Student: How does a binder grip a site that mixes greasy side chains, charged groups and loop backbone, when every polar group it buries must give up water? The target is a STAS domain-containing protein from Nocardioides, and the binder is a nanobody.

Target sequence: MELVDNDGAIELTGRLDGRSSAEVREALYDHIERHPDEDVRVDVTHVESIDVTALNLLAAAALKVRRAGGQVVLVGCSPALRRVVAYRGWRRLFRLERAASE

Starting nanobody: QVQLVESGGGLVQAGGSLRLSCAASGITFRGYLVGWYRQAPGKERELVAGIDSSSGSTYYADSVKGRFTISRDNAKNTVYLQMNSLKPEDTAVYYCAALDLRNILEEYWGQGTQVTVSS

Predicted structure:
């Protein structure tokens, strides 16, 4: 899993599991420290796999961002990921956006 | 090869009941999030009810709470949707889907079964 933090826009590539989600959590917590009450964008367009453990860690981190006054915006969500967010009742926790076509 | 096969759809009068079944082969539903989705013409597919095979927890859309019940029969590797007090608004193609807890981006879908509720 590769993570690129481009000034509050986090781009992920590869496999997202419990180990790699710790990196994402740290990046989100650093965002809270630098930019409280600001949204943070997490681009999952190039993520190849997400297990449920990784998803739960992201939800916990997103809750902390929410409590700090911002919101995690998931960009590039597949239809499957959108359904899981809805199924778990996490619509208030994550904002879901499509990746730009171009 | 994984297959999900829905059955139990049909035409029913408002106020009636139908029971949908989703039988799986090639996987056991243990380790999967299994859900029923529906799509009416011109509308987006929406989650109606779901069951987490690992915890047994269930979910229902507000529009169906108290009317629909999701359940499973592990011996038959089958998930059911009992639909009571049906309304014309419930008319849709109903789909069974199973999402792998180890990779939620990997999903399996059935072919869909039509439910039509006449007034």
């Amino acid at each position: 899993m590769e993570l690129v933090d481009n000034d509050g826009a986090i781009e992920l590539t590869g496999r997202l599991d419990g180990r790699s989600s710790a990196e994402v959590r740290e990046a989100l917590y650093d965002h809270i420290e630098r930019h409280p009450d600001e949204d943070v964008r997490v681009d999952v367009t190039h993520v190849e796999s997400i297990d449920v453990t990784a998803l739960n860690l992201l939800a916990a981190a997103a809750l902390k961002v929410r409590r700090a006054g911002g919101q995690v915006v998931l960009v590039g969500c597949s239809p499957a990921l959108r359904r899981v967010v809805a199924y778990r009742g996490w619509r208030r926790l994550f904002r879901l956006e499509r990746a730009a076509s171009e | 090869q994984v297959q999900l096969v829905e059955s139990g759809g049909g035409l029913v009068q408002a106020g009636g009941s139908l029971r949908l079944s989703c039988a799986a082969s090639g996987i056991t539903f243990r380790g999967y999030l299994v859900g029923w989705y529906r799509q009416a013409p011109g509308k987006e597919r929406e989650l109606v009810a779901g069951i987490d095979s690992s915890s047994g927890s269930t979910y229902y859309a507000d529009s169906v709470k108290g009317r629909f019940t999701i359940s499973r029969d592990n011996a038959k590797n089958t998930v059911y949707l009992q639909m009571n007090s049906l309304k014309p608004e419930d008319t849709a193609v109903y789909y069974c889907a199973a999402l792998d807890l180890r990779n939620i981006l990997e999903e399996y879908w059935g072919q869909g079964t039509q439910v039509t509720v006449s007034s």

Tutor: In general, it must fit the nonpolar surface while offering those polar groups new partners. All structures and outcomes here are computed rather than measured, with each swap's effect inferred from how a model rates the predicted interface. Each trial is compared with the parent, meaning the best design so far. Numbering runs sequentially along each chain, not by an antibody scheme.

Student: The first trial is I104Y, in the binder's CDR3 loop. What does the isoleucine touch?

Tutor: That is unknown, because the starting design has no reliable placement on the target. The swap is expected to reduce affinity. The tyrosine version is not placed reliably either, so contacts cannot explain the result.

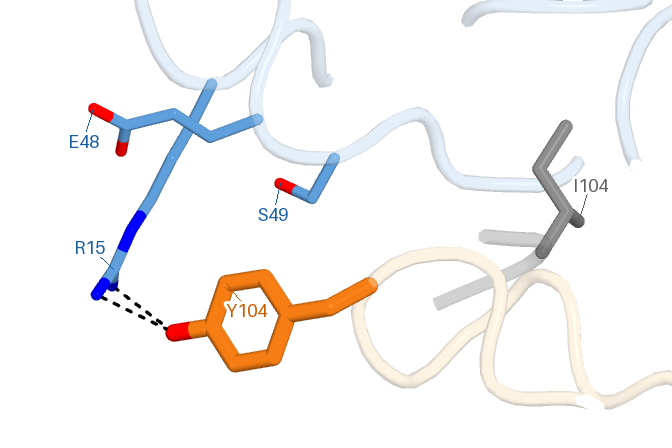
I104Y near target R15, E48 and S49, with the old binder laid onto the new pose, the old side chain in gray, the new one in orange and target residues in blue. Dashes in these pictures mark polar contacts in a single prediction; the discussion ignores those that don't recur across predictions.

Student: What about N103M, next door?

Tutor: The asparagine likewise has no partners we can trust, and methionine is expected to reduce affinity. It trades a polar amide for a flexible, greasy chain, but the binding mode remains unresolved, so the cause is unclear.

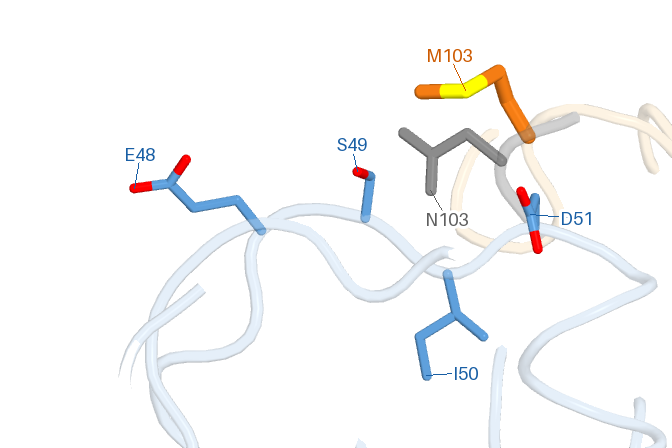
N103M, with target E48, S49, I50 and D51.

Student: How does I51W fare, in CDR2, where the isoleucine's contacts are also unknown?

Tutor: It is expected to enhance affinity, and it becomes the parent. The nanobody now takes a defined position, with a backbone hydrogen bond linking its W51 to target Y87. Since that bond involves backbone, the large ring may help indirectly, by shaping how this part of the binder meets the target helix.

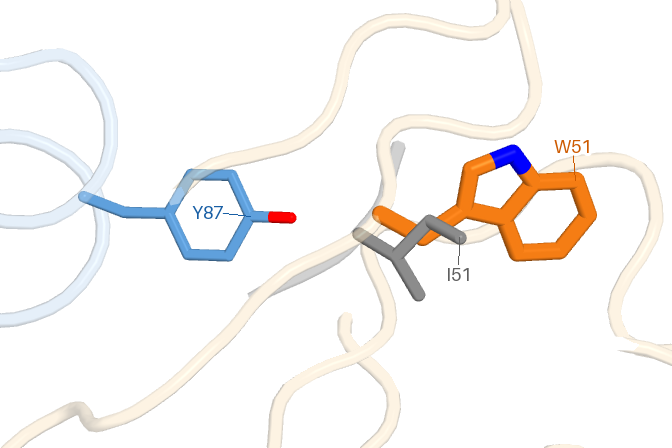
I51W, with target Y87.

Student: With W51 in place, what does E107Y do in CDR3?

Tutor: The glutamate rests against target A80 and forms a salt bridge with target R83. Replacing it is expected to reduce affinity sharply. The complex loses its clear arrangement, plausibly because neutral, bulky tyrosine cannot replace the charge pairing.

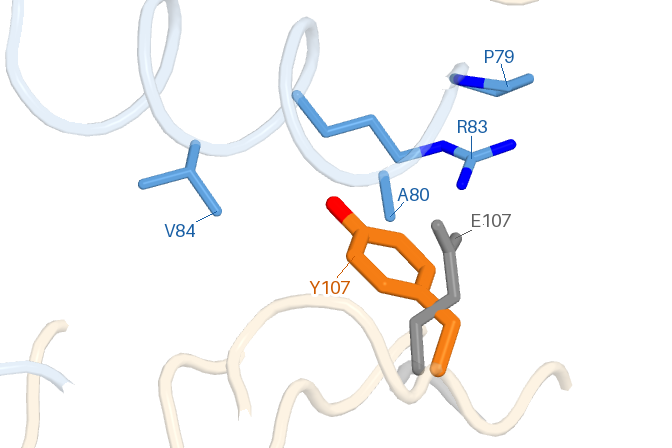
E107Y, with target P79, A80, R83 and V84.

Student: And L105I, in the same loop?

Tutor: The leucine nestles among target V47, S49, I50 and L81. Its isomer is expected to reduce affinity greatly, and no dependable docking remains. Isoleucine branches closer to the backbone, which may spoil the fit even though size and greasiness hardly change.

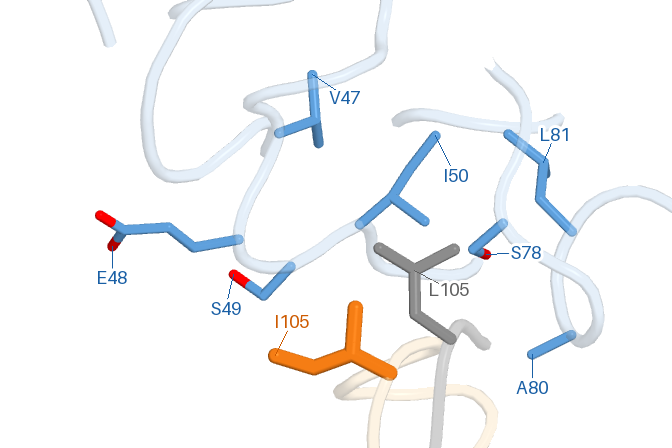
L105I, with target residues including V47, S49, I50 and L81.

Student: What happens with R102G, also in CDR3?

Tutor: The arginine only grazes target I50 and D51. The swap is expected to leave affinity about unchanged, so the parent keeps R102. Glycine grazes the same residues, although the backbone hydrogen bond between binder V34 and target Y87 disappears. The long, charged side chain apparently contributes little, despite having an aspartate nearby.

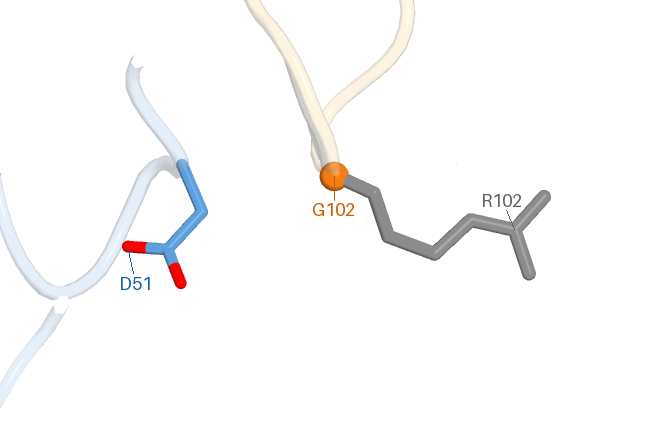
R102G, with target D51.

Student: What does G50F do in CDR2?

Tutor: The binder's glycine makes only glancing contact with target Y87. Phenylalanine is expected to reduce affinity. Its ring does lie against Y87, but binder V34 loses its backbone hydrogen bond to that tyrosine, and binder L105 parts from target L81. The added bulk probably shifts the binder off its other contacts.

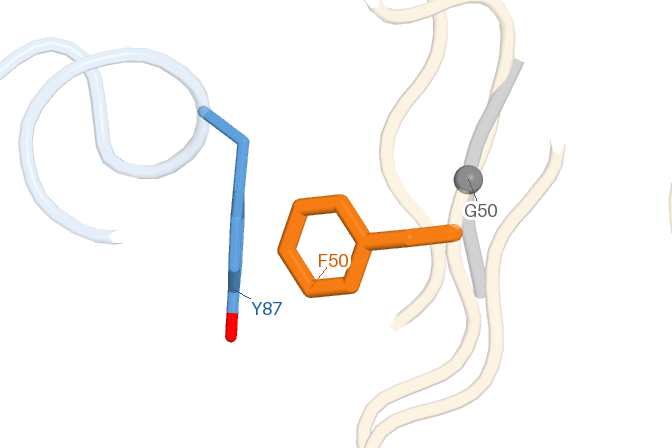
G50F, with target Y87.

Student: Back in CDR3, what about I104V?

Tutor: In this parent, the isoleucine shares a backbone-to-backbone hydrogen bond with target I50 and presses against target I50, L55 and V84. Valine is expected to enhance affinity, and it joins W51 in the new parent. All those contacts persist, so they do not explain the gain. A compact side chain may simply sit more comfortably here, which would also fit the tyrosine result, though that came from a design with no settled placement.

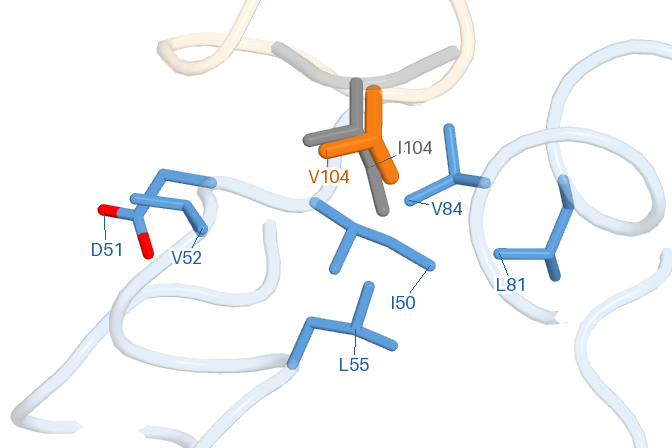
I104V, with target residues including I50, L55 and V84.

Student: How does G50I turn out, at the binder glycine that skims target Y87?

Tutor: It is expected to reduce affinity severely. Isoleucine contacts Y87, but binder W51 loses its hydrogen bond to that residue, binder D52 loses its salt bridge to target R88, and binder V104 leaves target V84. Together with phenylalanine, this suggests that glycine's lack of a side chain lets the surfaces approach closely. A new local contact can cost more elsewhere than it earns.

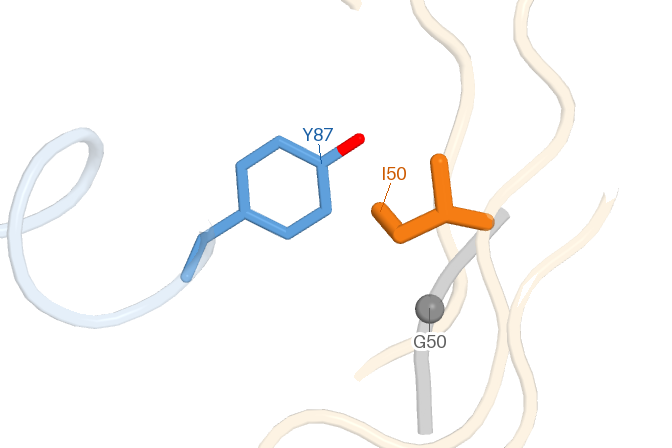
G50I, with target Y87.

Student: What about D52M in CDR2, where the aspartate pairs with target R88?

Tutor: This swap is expected to reduce affinity by a wide margin. Methionine lies along target Y87 and R88, but the salt bridge is gone, and binder L105 loses touch with target V47. Nonpolar contact seems a poor substitute for a negative charge facing this arginine.

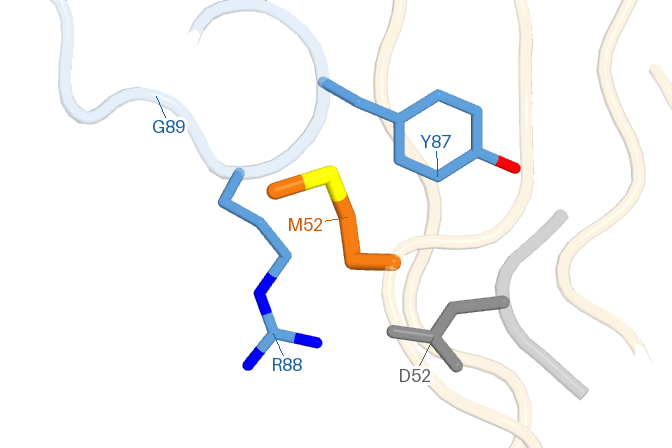
D52M, with target Y87, R88 and G89.

Student: And L101M in CDR3?

Tutor: The leucine leans on target V52, and their backbones are hydrogen-bonded. Methionine is expected to reduce affinity substantially. Both interactions survive, while binder L105 loses contact with target S49, which hardly accounts for so large a drop. Perhaps branched leucine steadies the loop better than a more flexible chain does.

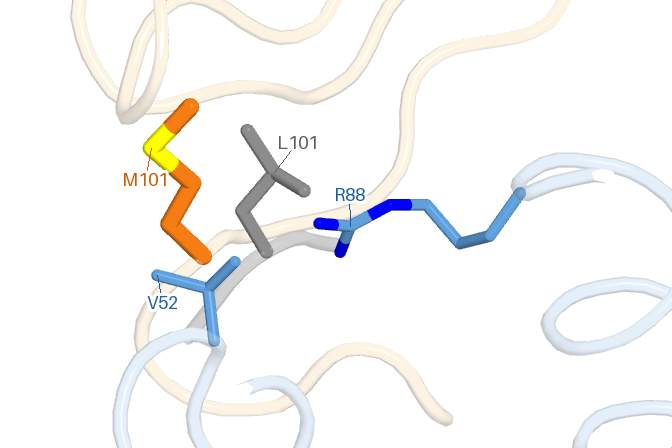
L101M, with target V52 and R88.

Student: What does L105Y do, given that the leucine sits among target V47, S49, I50 and L81?

Tutor: Tyrosine there is expected to reduce affinity. It touches target E48 and I50, giving up the leucine's other partners. Binder V104 also stops nestling against target I50, although binder D52 gains a backbone hydrogen bond to target Y87. The ring is probably too long for the space that leucine fills, and so settles in another direction.

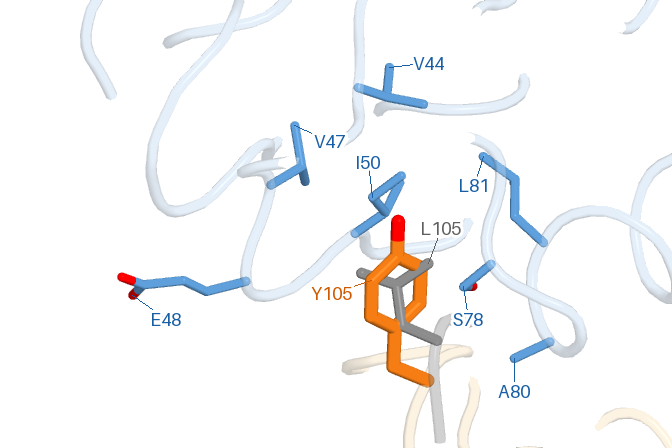
L105Y, with target residues including V47, E48, I50 and L81.

Student: What happens to L105I now that the parent carries V104?

Tutor: The leucine starts with those same target neighbours, and once more the swap is expected to reduce affinity greatly. The binder's placement again becomes uncertain. Seeing this in both parents, alongside the tyrosine result, suggests that the position depends on leucine's particular shape.

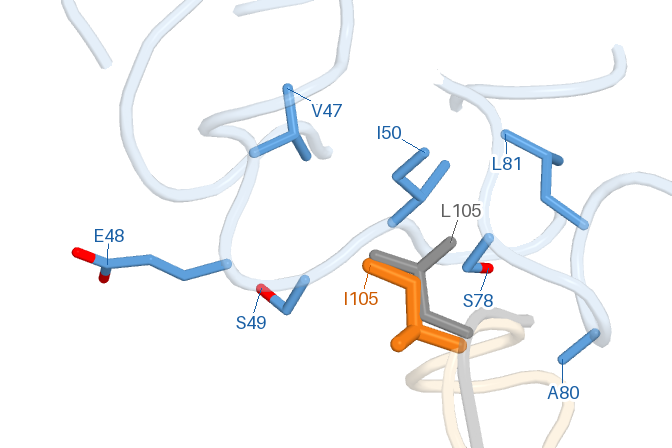
L105I in the V104 parent, with target residues including V47, S49, I50 and L81.

Student: Over in CDR1, what about L33M?

Tutor: This leucine rests on target Y87. The swap is expected to enhance affinity, so the parent now carries M33 along with W51 and V104. Methionine reaches both Y87 and R88 on the target, while binder L105 trades target V47 for A80. A longer, unbranched chain can probably follow the helix surface from the aromatic ring to the arginine's hydrocarbon stem.

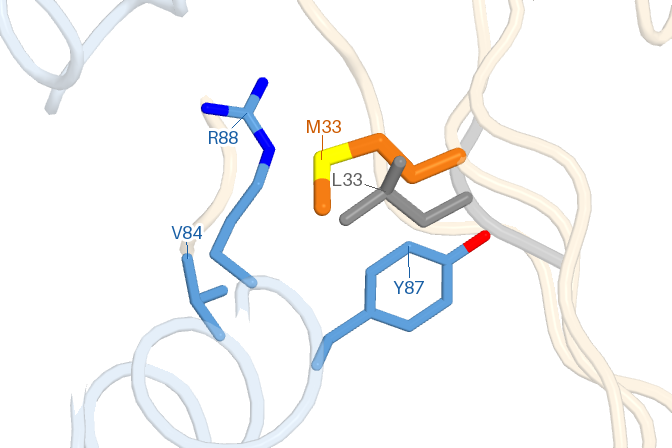
L33M, with target V84, Y87 and R88.

Student: How does S54G fare in CDR2?

Tutor: The serine lightly brushes target V52 and R88. Removing its side chain is expected to reduce affinity. Glycine keeps no consistent contact, and binder M33 loses target R88, although binder Y37 picks up target R83. Extra backbone freedom may loosen the loop and disturb its neighbours.

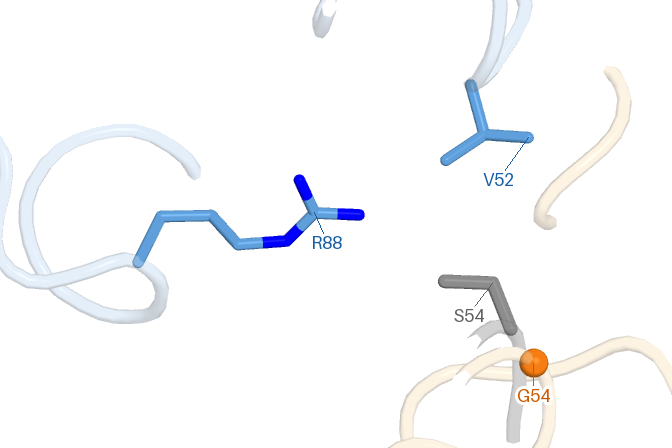
S54G, with target V52 and R88.

Student: And S55D, beside it?

Tutor: That serine has no lasting contact with the target. Aspartate is expected to reduce affinity. It finds no partner either, so the contacts offer no explanation. An effect of the new charge on the loop's shape is possible, but that is a guess.

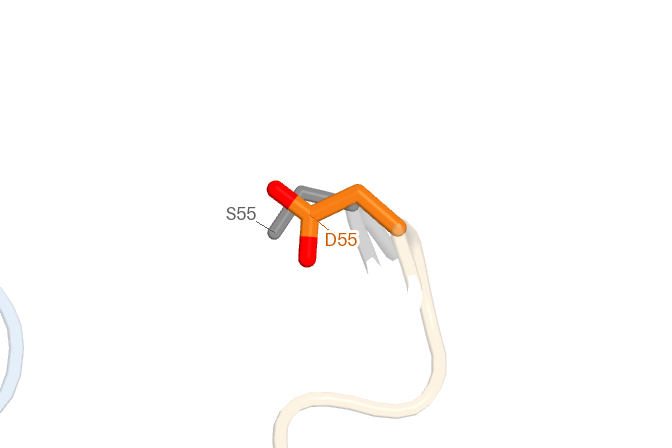
S55D, with no target residue close enough to be drawn.

Student: What about E107S, at the binder glutamate that touches target A80 and pairs with target R83?

Tutor: It is expected to reduce affinity steeply. Serine scarcely reaches R83 and cannot form the salt bridge. Since a small neutral residue and a large one both fare so poorly here, the likely requirement is a negative charge with enough reach.

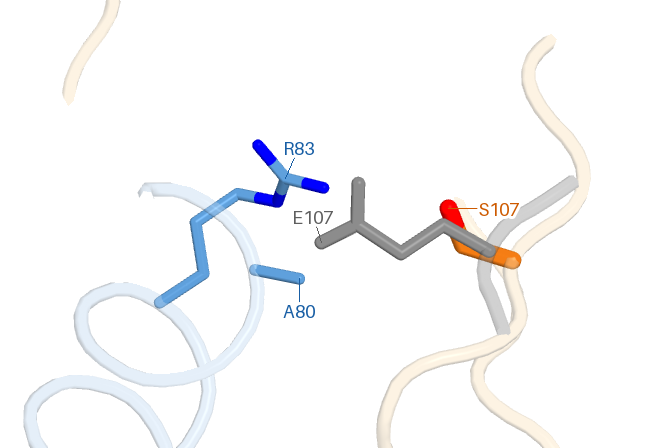
E107S, with target A80 and R83.

Student: How does N103M behave in the present parent?

Tutor: Here the asparagine sits against target S49 and hydrogen-bonds to the backbone of target I50. The swap is expected to reduce affinity heavily, and it leaves no trustworthy binding mode. Methionine lacks the amide, so it probably leaves that stretch of target backbone without a partner. The earlier trial of this swap points the same way.

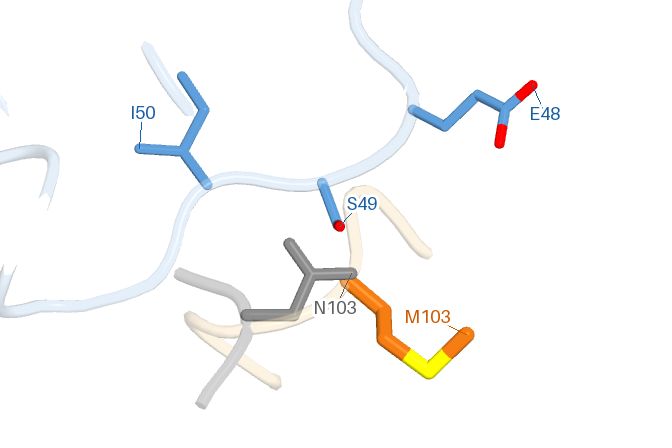
N103M, with target E48, S49 and I50.

Student: Which design comes out best overall?

Tutor: The one carrying L33M, I51W and I104V. Together these swaps are expected to enhance affinity greatly over the start, and the interface is predicted with confidence, though whether it really binds is unknown.

Final nanobody: QVQLVESGGGLVQAGGSLRLSCAASGITFRGYMVGWYRQAPGKERELVAGWDSSSGSTYYADSVKGRFTISRDNAKNTVYLQMNSLKPEDTAVYYCAALDLRNVLEEYWGQGTQVTVSS

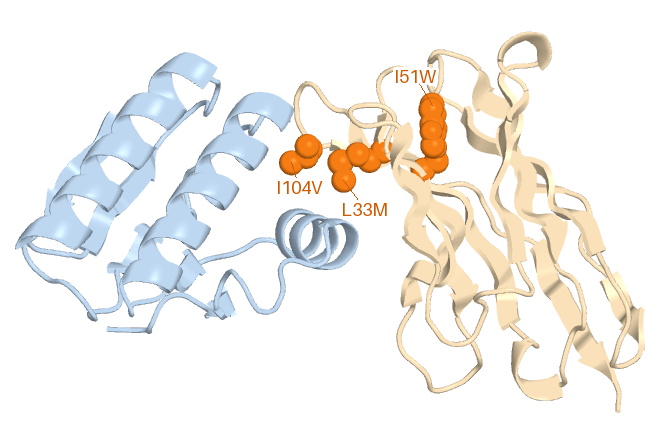
The whole final complex, with the target in pale blue, the binder in pale orange and the side chains that differ from the start as orange spheres.

Student: So what does this target want from a binder?

Tutor: The predictions favor a CDR3 that satisfies the backbone of the target's loop while covering the greasy surface beside it. Binder L101 and V104 pair their backbones with target V52 and I50 respectively, and the amide of binder N103 also bonds to the I50 backbone. Shape matters here: leucine at 101, compact valine at 104 against target I50, L55 and V84, and leucine at 105 against target I50, A80 and L81.

Along the helix, they favor acidic partners for the arginines, with binder E107 facing target R83 and binder D52 facing target R88. Target Y87 is held by backbone hydrogen bonds with binder V34 and W51, where tryptophan is preferred to isoleucine, and flexible binder M33 spans target Y87 and R88. The binder's framework adds L47 against target Y87 and W109 against target R83, though no trial tests either.

The predictions disfavor bulk at binder position 50, loss of either acid, methionine at 101 or 103, isoleucine at 105, and tyrosine at 104 or 105. They also favor keeping the binder's serines at 54 and 55, even though these make little or no contact with the target.